Mutating a nanobody against an excinuclease ABC-like protein

The starting design is a nanobody (VHH) modelled with its three CDR loops against strands and neighbouring loops of an excinuclease ABC-like protein.

Target sequence: MYFTYIIRCKDDSLYTGYTSNIVRRMNEHKLGINSKYTRAKGFEKLEVYFVTNTKSNAMKLEYYIKKLTRNKKLSIIKNPSILINLIDNKEDYIIGKEIEQLT

Starting nanobody: QVQLQESGGGLVQAGGSLRLSCAASGSISSFDLMGWYRQAPGKEREFVAAILSIGLRYYRDSVKGRFTISRDNAKNTVYLQMNSLKPEDTAVYYCAASRGVRLYSPDYWGQGTQVTVSS

Co-folded model of the target and the binder:
């Protein structure tokens, strides 16, 4: 399974990525490990993530989100279901906003 | 072949609690998703709760704050703790598992356990 995510940094910037393990990756961002972006800007919170079965779908979501304006990224955080139409297999989605292991 | 066996169902008064168990014949770590589903008479089977292999948990909105899904990998068992039970929670509860993140069409099903909540 694969995860595409949007995080908010301490400078209020938004960062998009994908990973095979969202819990490990959020801990890395929180500690400033293996990410120049969050090491420089600081991790604030996980805003939203998407769970998919394939790396291809996770990369498609990441690629699409990275090209969006800030306002459109904020719209996705508010209503993430609008991205489901971009994925070829809609039955394989889970949308999450919190990870209990990080709180 | 994967076999799932539910237990812990029964009759309980409204406001009461039950804990359902689902024993698997193989390692539950081999599934990306395990969950609980329910079906009331004359209704479609509906999602209740799921847990991913990495420990993330998801709930139907109507059970959030009342139900808790958990797992014990050493016992190959998934649990559903049901608190503050209501008559509308009355259903047959099914354990399910999937190789892949399929929340609404899991691959394997248990036989079900009856939960009846009286007013």
């Amino acid at each position: 399974m694969y995860f595409t995510y949007i995080i908010r940094c301490k400078d209020d910037s938004l960062y998009t990525g994908y990973t095979s393990n969202i819990v490990r990756r959020m801990n890395e961002h929180k500690l400033g490990i293996n990410s120049k972006y969050t090491r420089a800007k600081g991790f604030e919170k996980l805003e939203v993530y998407f769970v998919t079965n394939t790396k291809s779908n996770a990369m498609k979501l990441e690629y699409y989100i990275k090209k969006l304006t800030r306002n459109k990224k904020l719209s996705i955080i508010k209503n993430p279901s609008i991205l489901i139409n971009l994925i070829d297999n809609k039955e394989d989605y889970i949308i999450g906003k919190e990870i209990e292991q990080l709180t | 072949q994967v076999q799932l066996q539910e237990s812990g169902g029964g009759l309980v008064q409204a406001g009461g609690s039950l804990r359902l168990s689902c024993a698997a014949s193989g390692s539950i770590s081999s599934f990306d998703l395990m969950g609980w589903y329910r079906q009331a008479p004359g209704k479609e089977r509906e999602f209740v709760a799921a847990i991913l292999s990495i420990g993330l948990r998801y709930y139907r909105d109507s059970v959030k704050g009342r139900f808790t899904i958990s797992r014990d990998n050493a016992k190959n068992t998934v649990y559903l703790q049901m608190n503050s039970l209501k008559p509308e929670d009355t259903a047959v509860y099914y354990c399910a598992a999937s190789r892949g993140v399929r929340l609404y069409s899991p691959d394997y099903w248990g036989q079900g356990t009856q939960v009846t909540v009286s007013s």

Residues are numbered sequentially along each chain, not by an antibody scheme. In the binder's CDR1, D32 rests on target M1. In CDR2, I54 meets target F3, L56 lies against target Y49 and I99, and Y58 hydrogen-bonds to target Y49 while touching I94. In CDR3, V101 sits among target M1, V51 and I94 and makes a backbone hydrogen bond to N53. All structures and outcomes here come from computation, not from measured binding.

Problem: How does the binder mutation V101→I in CDR3 compare with the start?

Solution: It ranks lower. Valine fits against target M1, V51 and I94, whereas the slightly larger isoleucine yields no reliable pose. Room may be limited in this arrangement.

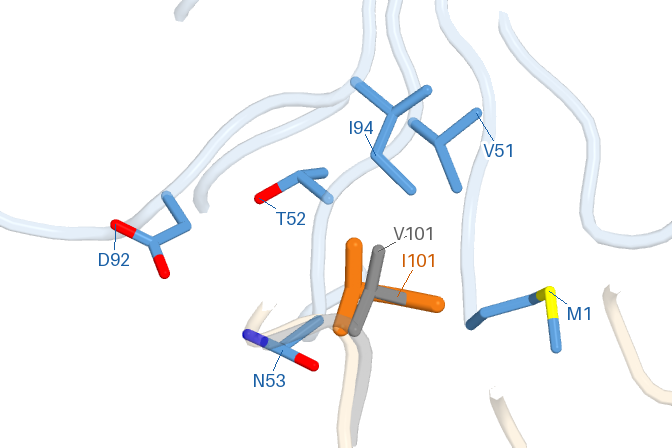
V101→I beside target M1, V51 and I94, with the old side chain gray, the new one orange and target residues blue. The close-ups each come from a single predicted structure, whose polar contacts are dashed; some don't hold up in repeat predictions, and the text doesn't count them.

Problem: What follows from L33→P in CDR1?

Solution: Predicted affinity decreases sharply. Leucine only grazes target I94, yet the variant cannot be placed with confidence. Proline restricts the backbone and may distort the loop.

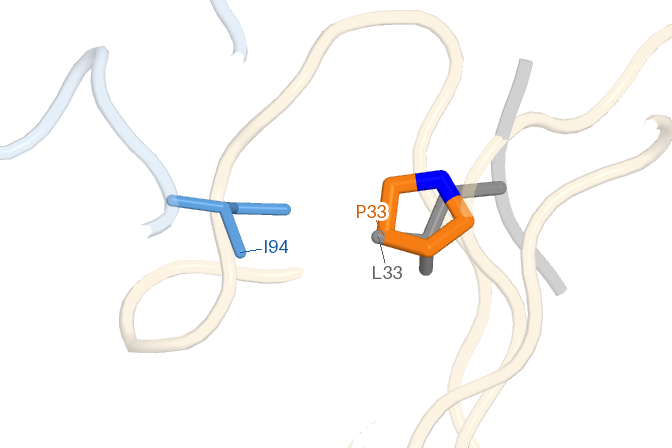
L33→P near target I94.

Problem: How does L56→K in CDR2 fare?

Solution: It ranks far lower, with no dependable pose. Leucine lies against target Y49 and I99, largely nonpolar neighbours that probably suit a charged lysine poorly.

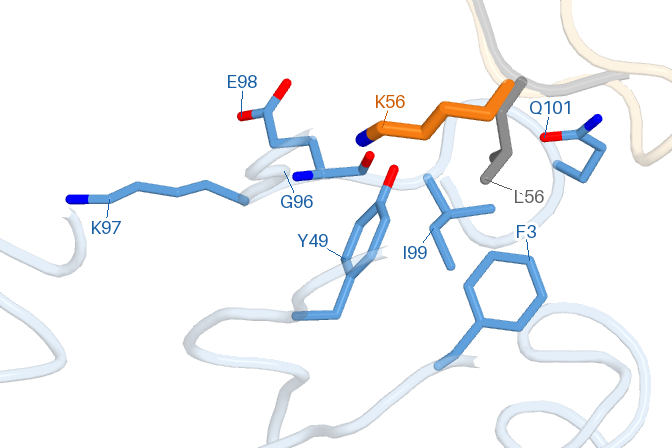
L56→K laid onto the earlier pose, near target Y49 and I99.

Problem: What does I54→L in CDR2 do?

Solution: Predicted affinity decreases. Isoleucine contacts target F3, while the leucine variant's placement is uncertain. The two are equal in size and both hydrophobic, so branching may matter here.

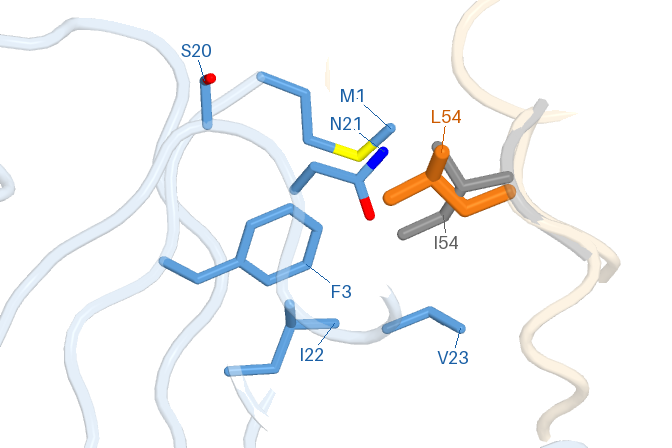
I54→L near target M1 and F3.

Problem: Where does R57→T in CDR2 rank?

Solution: About level with the start, which remains the best design so far. Arginine has no lasting target contact, and threonine only brushes target E100. Binder L103 gains contact with target I94, without evident benefit.

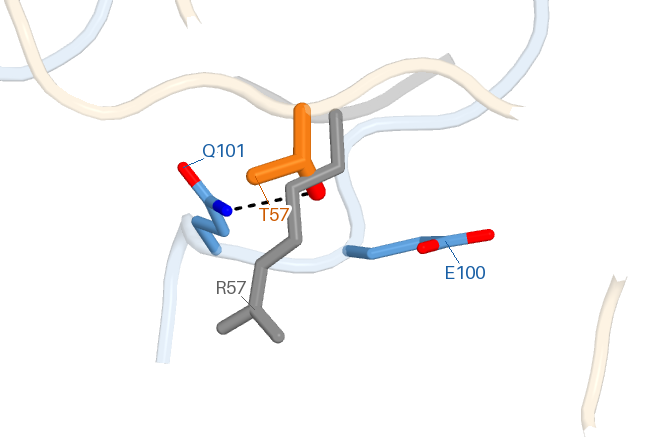
R57→T near target E100 and Q101.

Problem: What happens with G55→I in CDR2?

Solution: The modelled interface deteriorates badly. Glycine lightly touches target Q101, and with isoleucine no convincing pose emerges. The loop may need glycine's small size or backbone freedom.

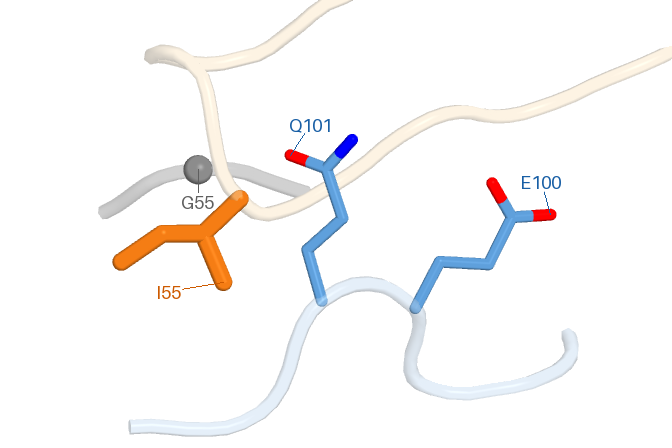
G55→I near target E100 and Q101.

Problem: How do I54→E, Y58→V and V101→L fare together?

Solution: The variant ranks far lower and has no reliable placement. All three original residues contact the target. Putting a charge beside target F3 is a plausible cost, but no mutation is isolated.

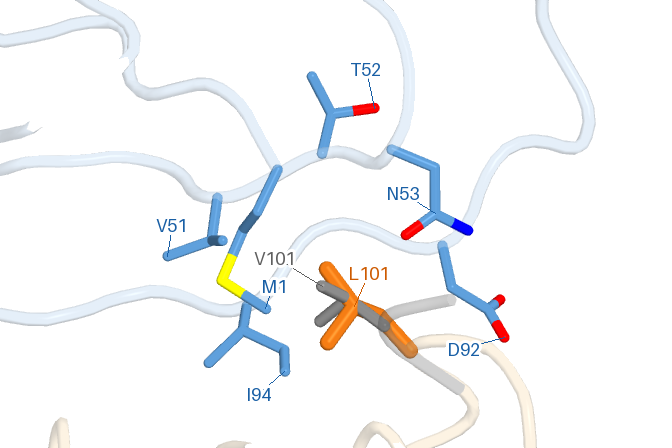
V101→L near target M1, V51 and I94.

Problem: What is the effect of Y58→A in CDR2?

Solution: Predicted affinity increases, making this the best design so far. Alanine gives up the hydrogen bond to target Y49 and only skims I94, and the nanobody shifts. Binder L52 now meets target I94, binder I54 reaches target M1 and L102, and binder L56 leaves target Y49. Removing the ring may let CDR2 settle more favorably.

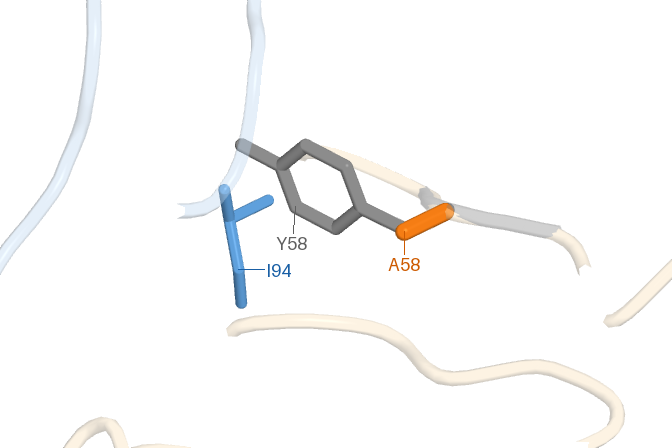
Y58→A near target I94, with the old binder laid onto the new pose.

Problem: With A58 carried forward, what does G100→R in CDR3 do?

Solution: The variant ranks far lower. Either residue only brushes target N53, but the pose moves. Binder R57 gains a salt bridge with target E100, while binder I54 loses its contact with target L102 and its backbone hydrogen bond with T103. Those losses appear to outweigh the gain.

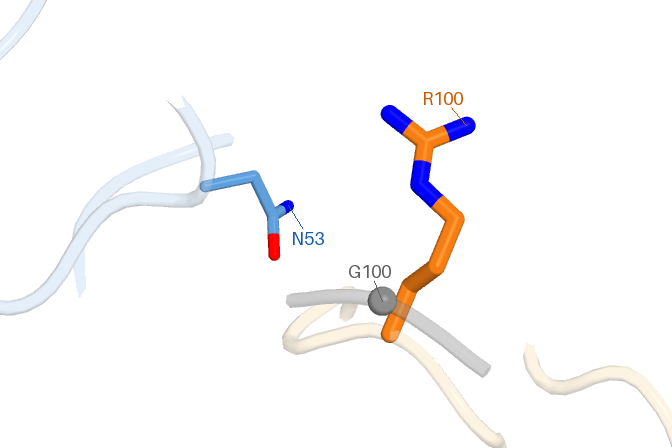
G100→R near target N53.

Problem: How does the A58 design respond to L33→F, A58→V and V101→L?

Solution: Predicted affinity decreases steeply. Binder F33 makes no stable contact, V58 grazes target I94 and I95, and L101 packs broadly but lacks valine's backbone hydrogen bond to target N53. In the shifted pose, binder I54 loses its bond with target T103, and binder L56 leaves target I94 and G96. The mutations' separate effects are unknown.

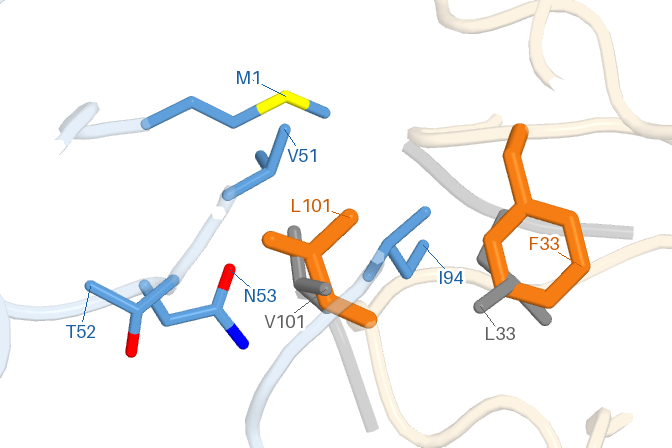
V101→L and L33→F with target M1, N53 and I94.

Problem: What comes of adding D32→K, G100→R and V101→I to the A58 design?

Solution: The modelled interface improves, and all three are carried forward. Binder K32 still rests on target M1, and R100 lightly touches target N53 and D92. I101 keeps valine's contacts and backbone bond, adding packing against target V51, N53 and D92. Binder I54 also reaches target V51, while target E91 gains contact with binder R102 and a backbone hydrogen bond with L103. G100→R and V101→I each ranked lower alone, the latter before Y58→A, so their effects seem to depend on context.

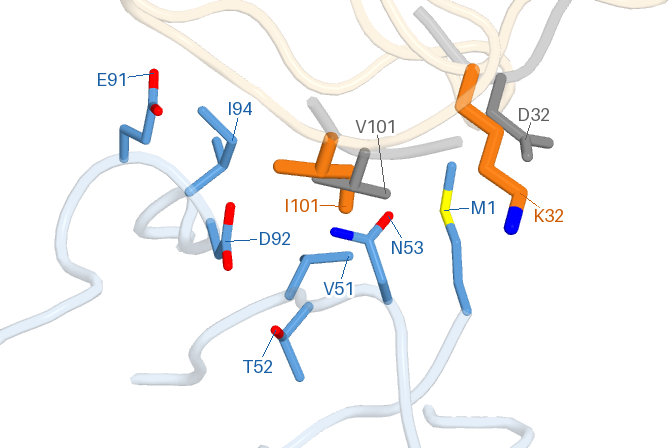
V101→I and D32→K with target M1, V51, D92 and I94.

Problem: From this new best design, what do I54→E, I101→P and Y104→N do?

Solution: Predicted affinity decreases greatly, and no trustworthy pose remains. The two isoleucines cover hydrophobic surface around target M1 and V51, and binder Y104 lies against target K90 and E91. Disturbing any of these could explain the result.

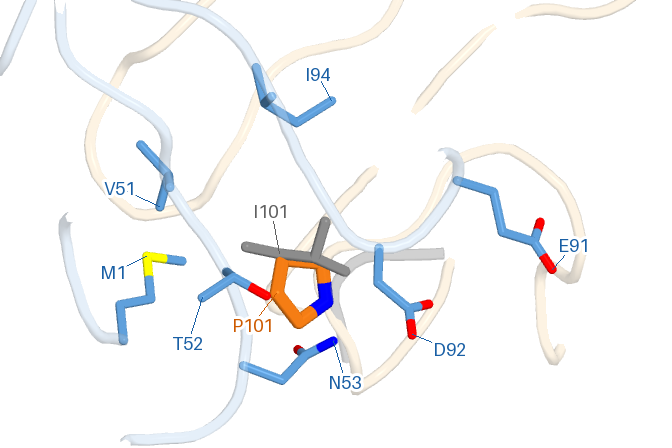
I101→P laid onto the earlier pose, near target M1, V51 and N53.

Problem: How does R102→Y in CDR3 compare with the best design so far?

Solution: It ranks far lower. Arginine lies against target E91, whereas tyrosine finds no steady partner. The pose shifts, binder L103 loses its packing and backbone bond with E91, and binder I54 leaves target V51. A positive charge may help hold CDR3 by this acidic loop.

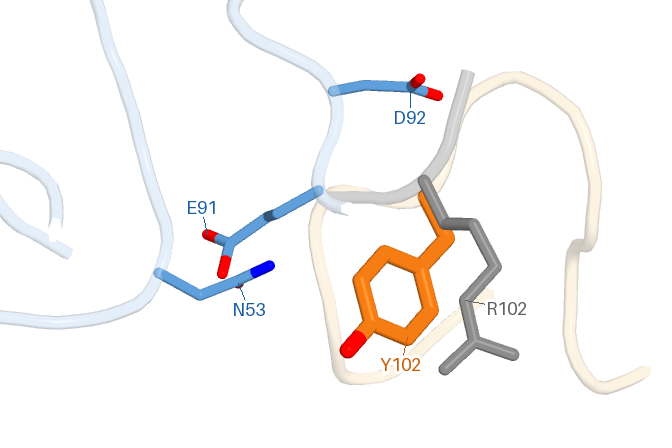
R102→Y near target N53, E91 and D92.

Problem: What results from K32→E, R57→T and I101→V together?

Solution: The modelled interface deteriorates. Binder position 32 still touches target M1, and 57 remains unengaged. Valine keeps target M1, I94 and the bond to N53, but loses isoleucine's wider packing. Binder I54, L56 and R102 also lose contact with target V51, Q101 and E91, respectively. Looser packing may be responsible, though no single mutation can be blamed.

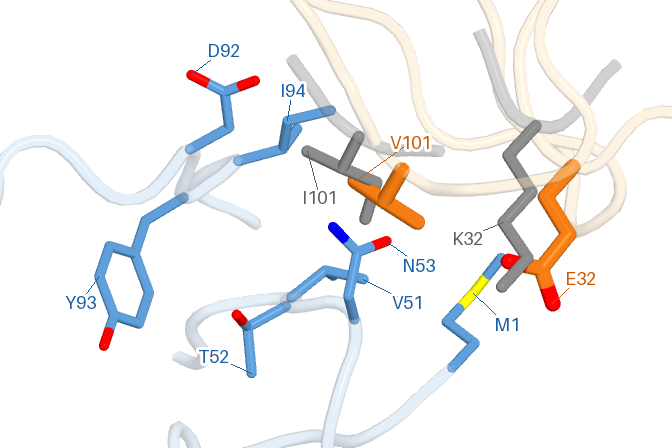
I101→V and K32→E with target M1, V51, N53 and I94.

Problem: Where does a variant with L56→F, I101→W and L103→Y rank?

Solution: Far lower, without a credible pose. All three aliphatic residues touch target I94 in the best design so far, and larger aromatic rings may crowd that shared surface.

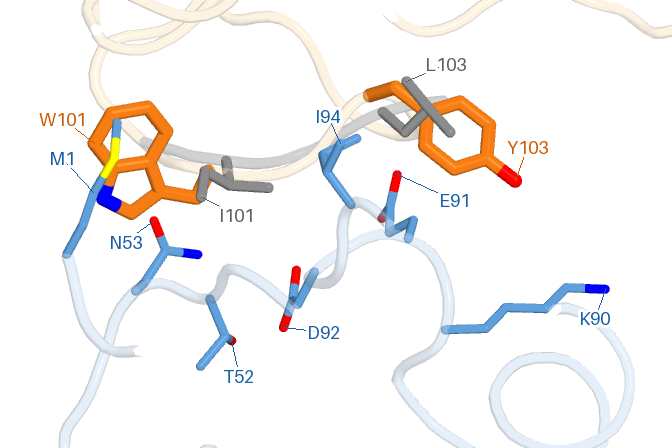
I101→W and L103→Y laid onto the earlier pose, near target M1, E91 and I94.

Problem: What does L52→I in CDR2 change?

Solution: Predicted affinity decreases sharply. Leucine nestles against target V51 and I94, but the variant's placement is uncertain. Branching closer to the backbone may spoil the fit.

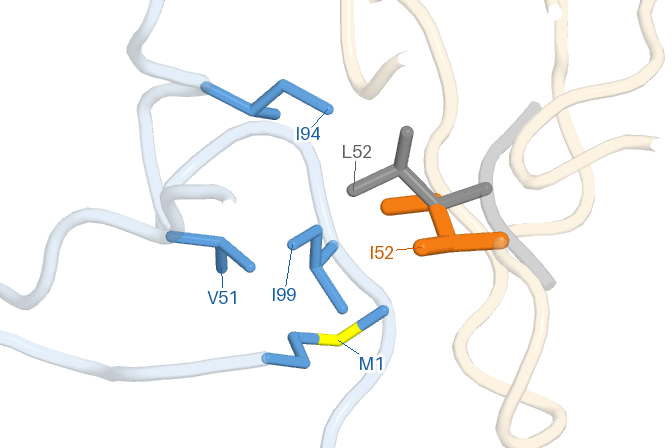
L52→I near target V51 and I94.

Problem: How does K32→T in CDR1 fare?

Solution: It ranks higher and is kept. Threonine only grazes target M1, where lysine packed, and binder R102 stops packing against target E91, although the two form a salt bridge in this variant. The contacts do not clearly explain the gain.

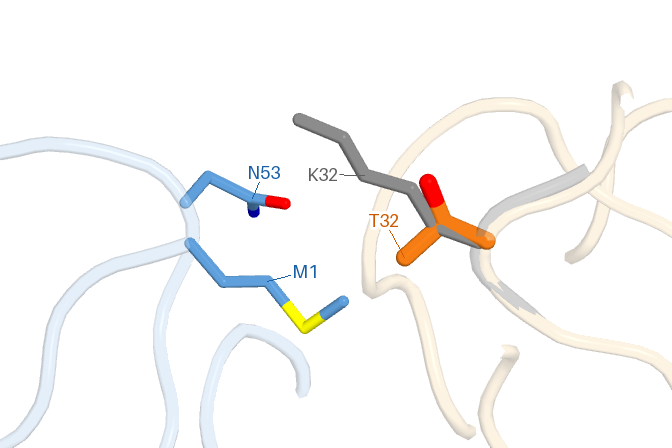
K32→T near target M1 and N53.

The best design overall carries D32→T, Y58→A, G100→R and V101→I. It ranks far higher than the start, and its interface is predicted with confidence.

Final nanobody: QVQLQESGGGLVQAGGSLRLSCAASGSISSFTLMGWYRQAPGKEREFVAAILSIGLRAYRDSVKGRFTISRDNAKNTVYLQMNSLKPEDTAVYYCAASRRIRLYSPDYWGQGTQVTVSS

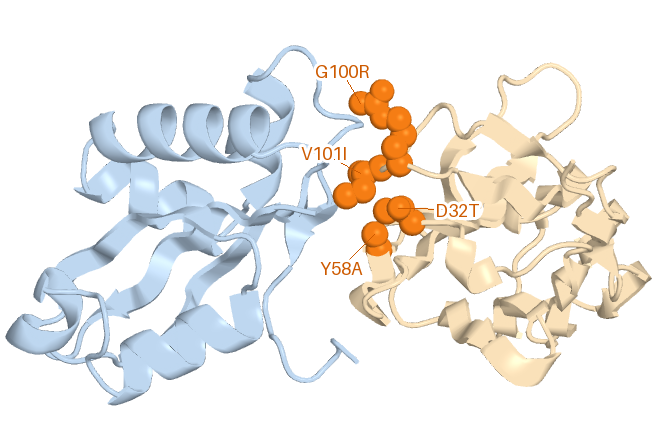
The final complex, with the target pale blue, the binder pale orange and side chains that differ from the start as orange spheres.

The predictions favor closely fitted aliphatic side chains over the target's hydrophobic surface. In CDR2, L52 covers target V51 and I94, and L56 meets target I94, G96 and Q101. Binder I54 spans target M1, F3, V51 and L102 and pairs its backbone with T103. In CDR3, I101 packs around target M1, V51 and I94 with a backbone bond to N53, though isoleucine is favored there only alongside other mutations.

At the target's acidic loop, the models favor positive side chains and backbone hydrogen bonds. Binder R100 and R102 form salt bridges with target D92 and E91, respectively, although R100 ranks higher only in combination. Binder L103, Y104 and S105 all hydrogen-bond to target E91. Alanine at binder position 58 and threonine at 32 are preferred despite making little contact.

The predictions disfavor lysine at binder position 56, proline at 33, isoleucine in place of G55, tyrosine in place of R102, and even leucine–isoleucine swaps at 52 and 54. Glutamate at 54 and aromatic rings at 56, 101 and 103 also look unfavorable, though they appear only in combined variants.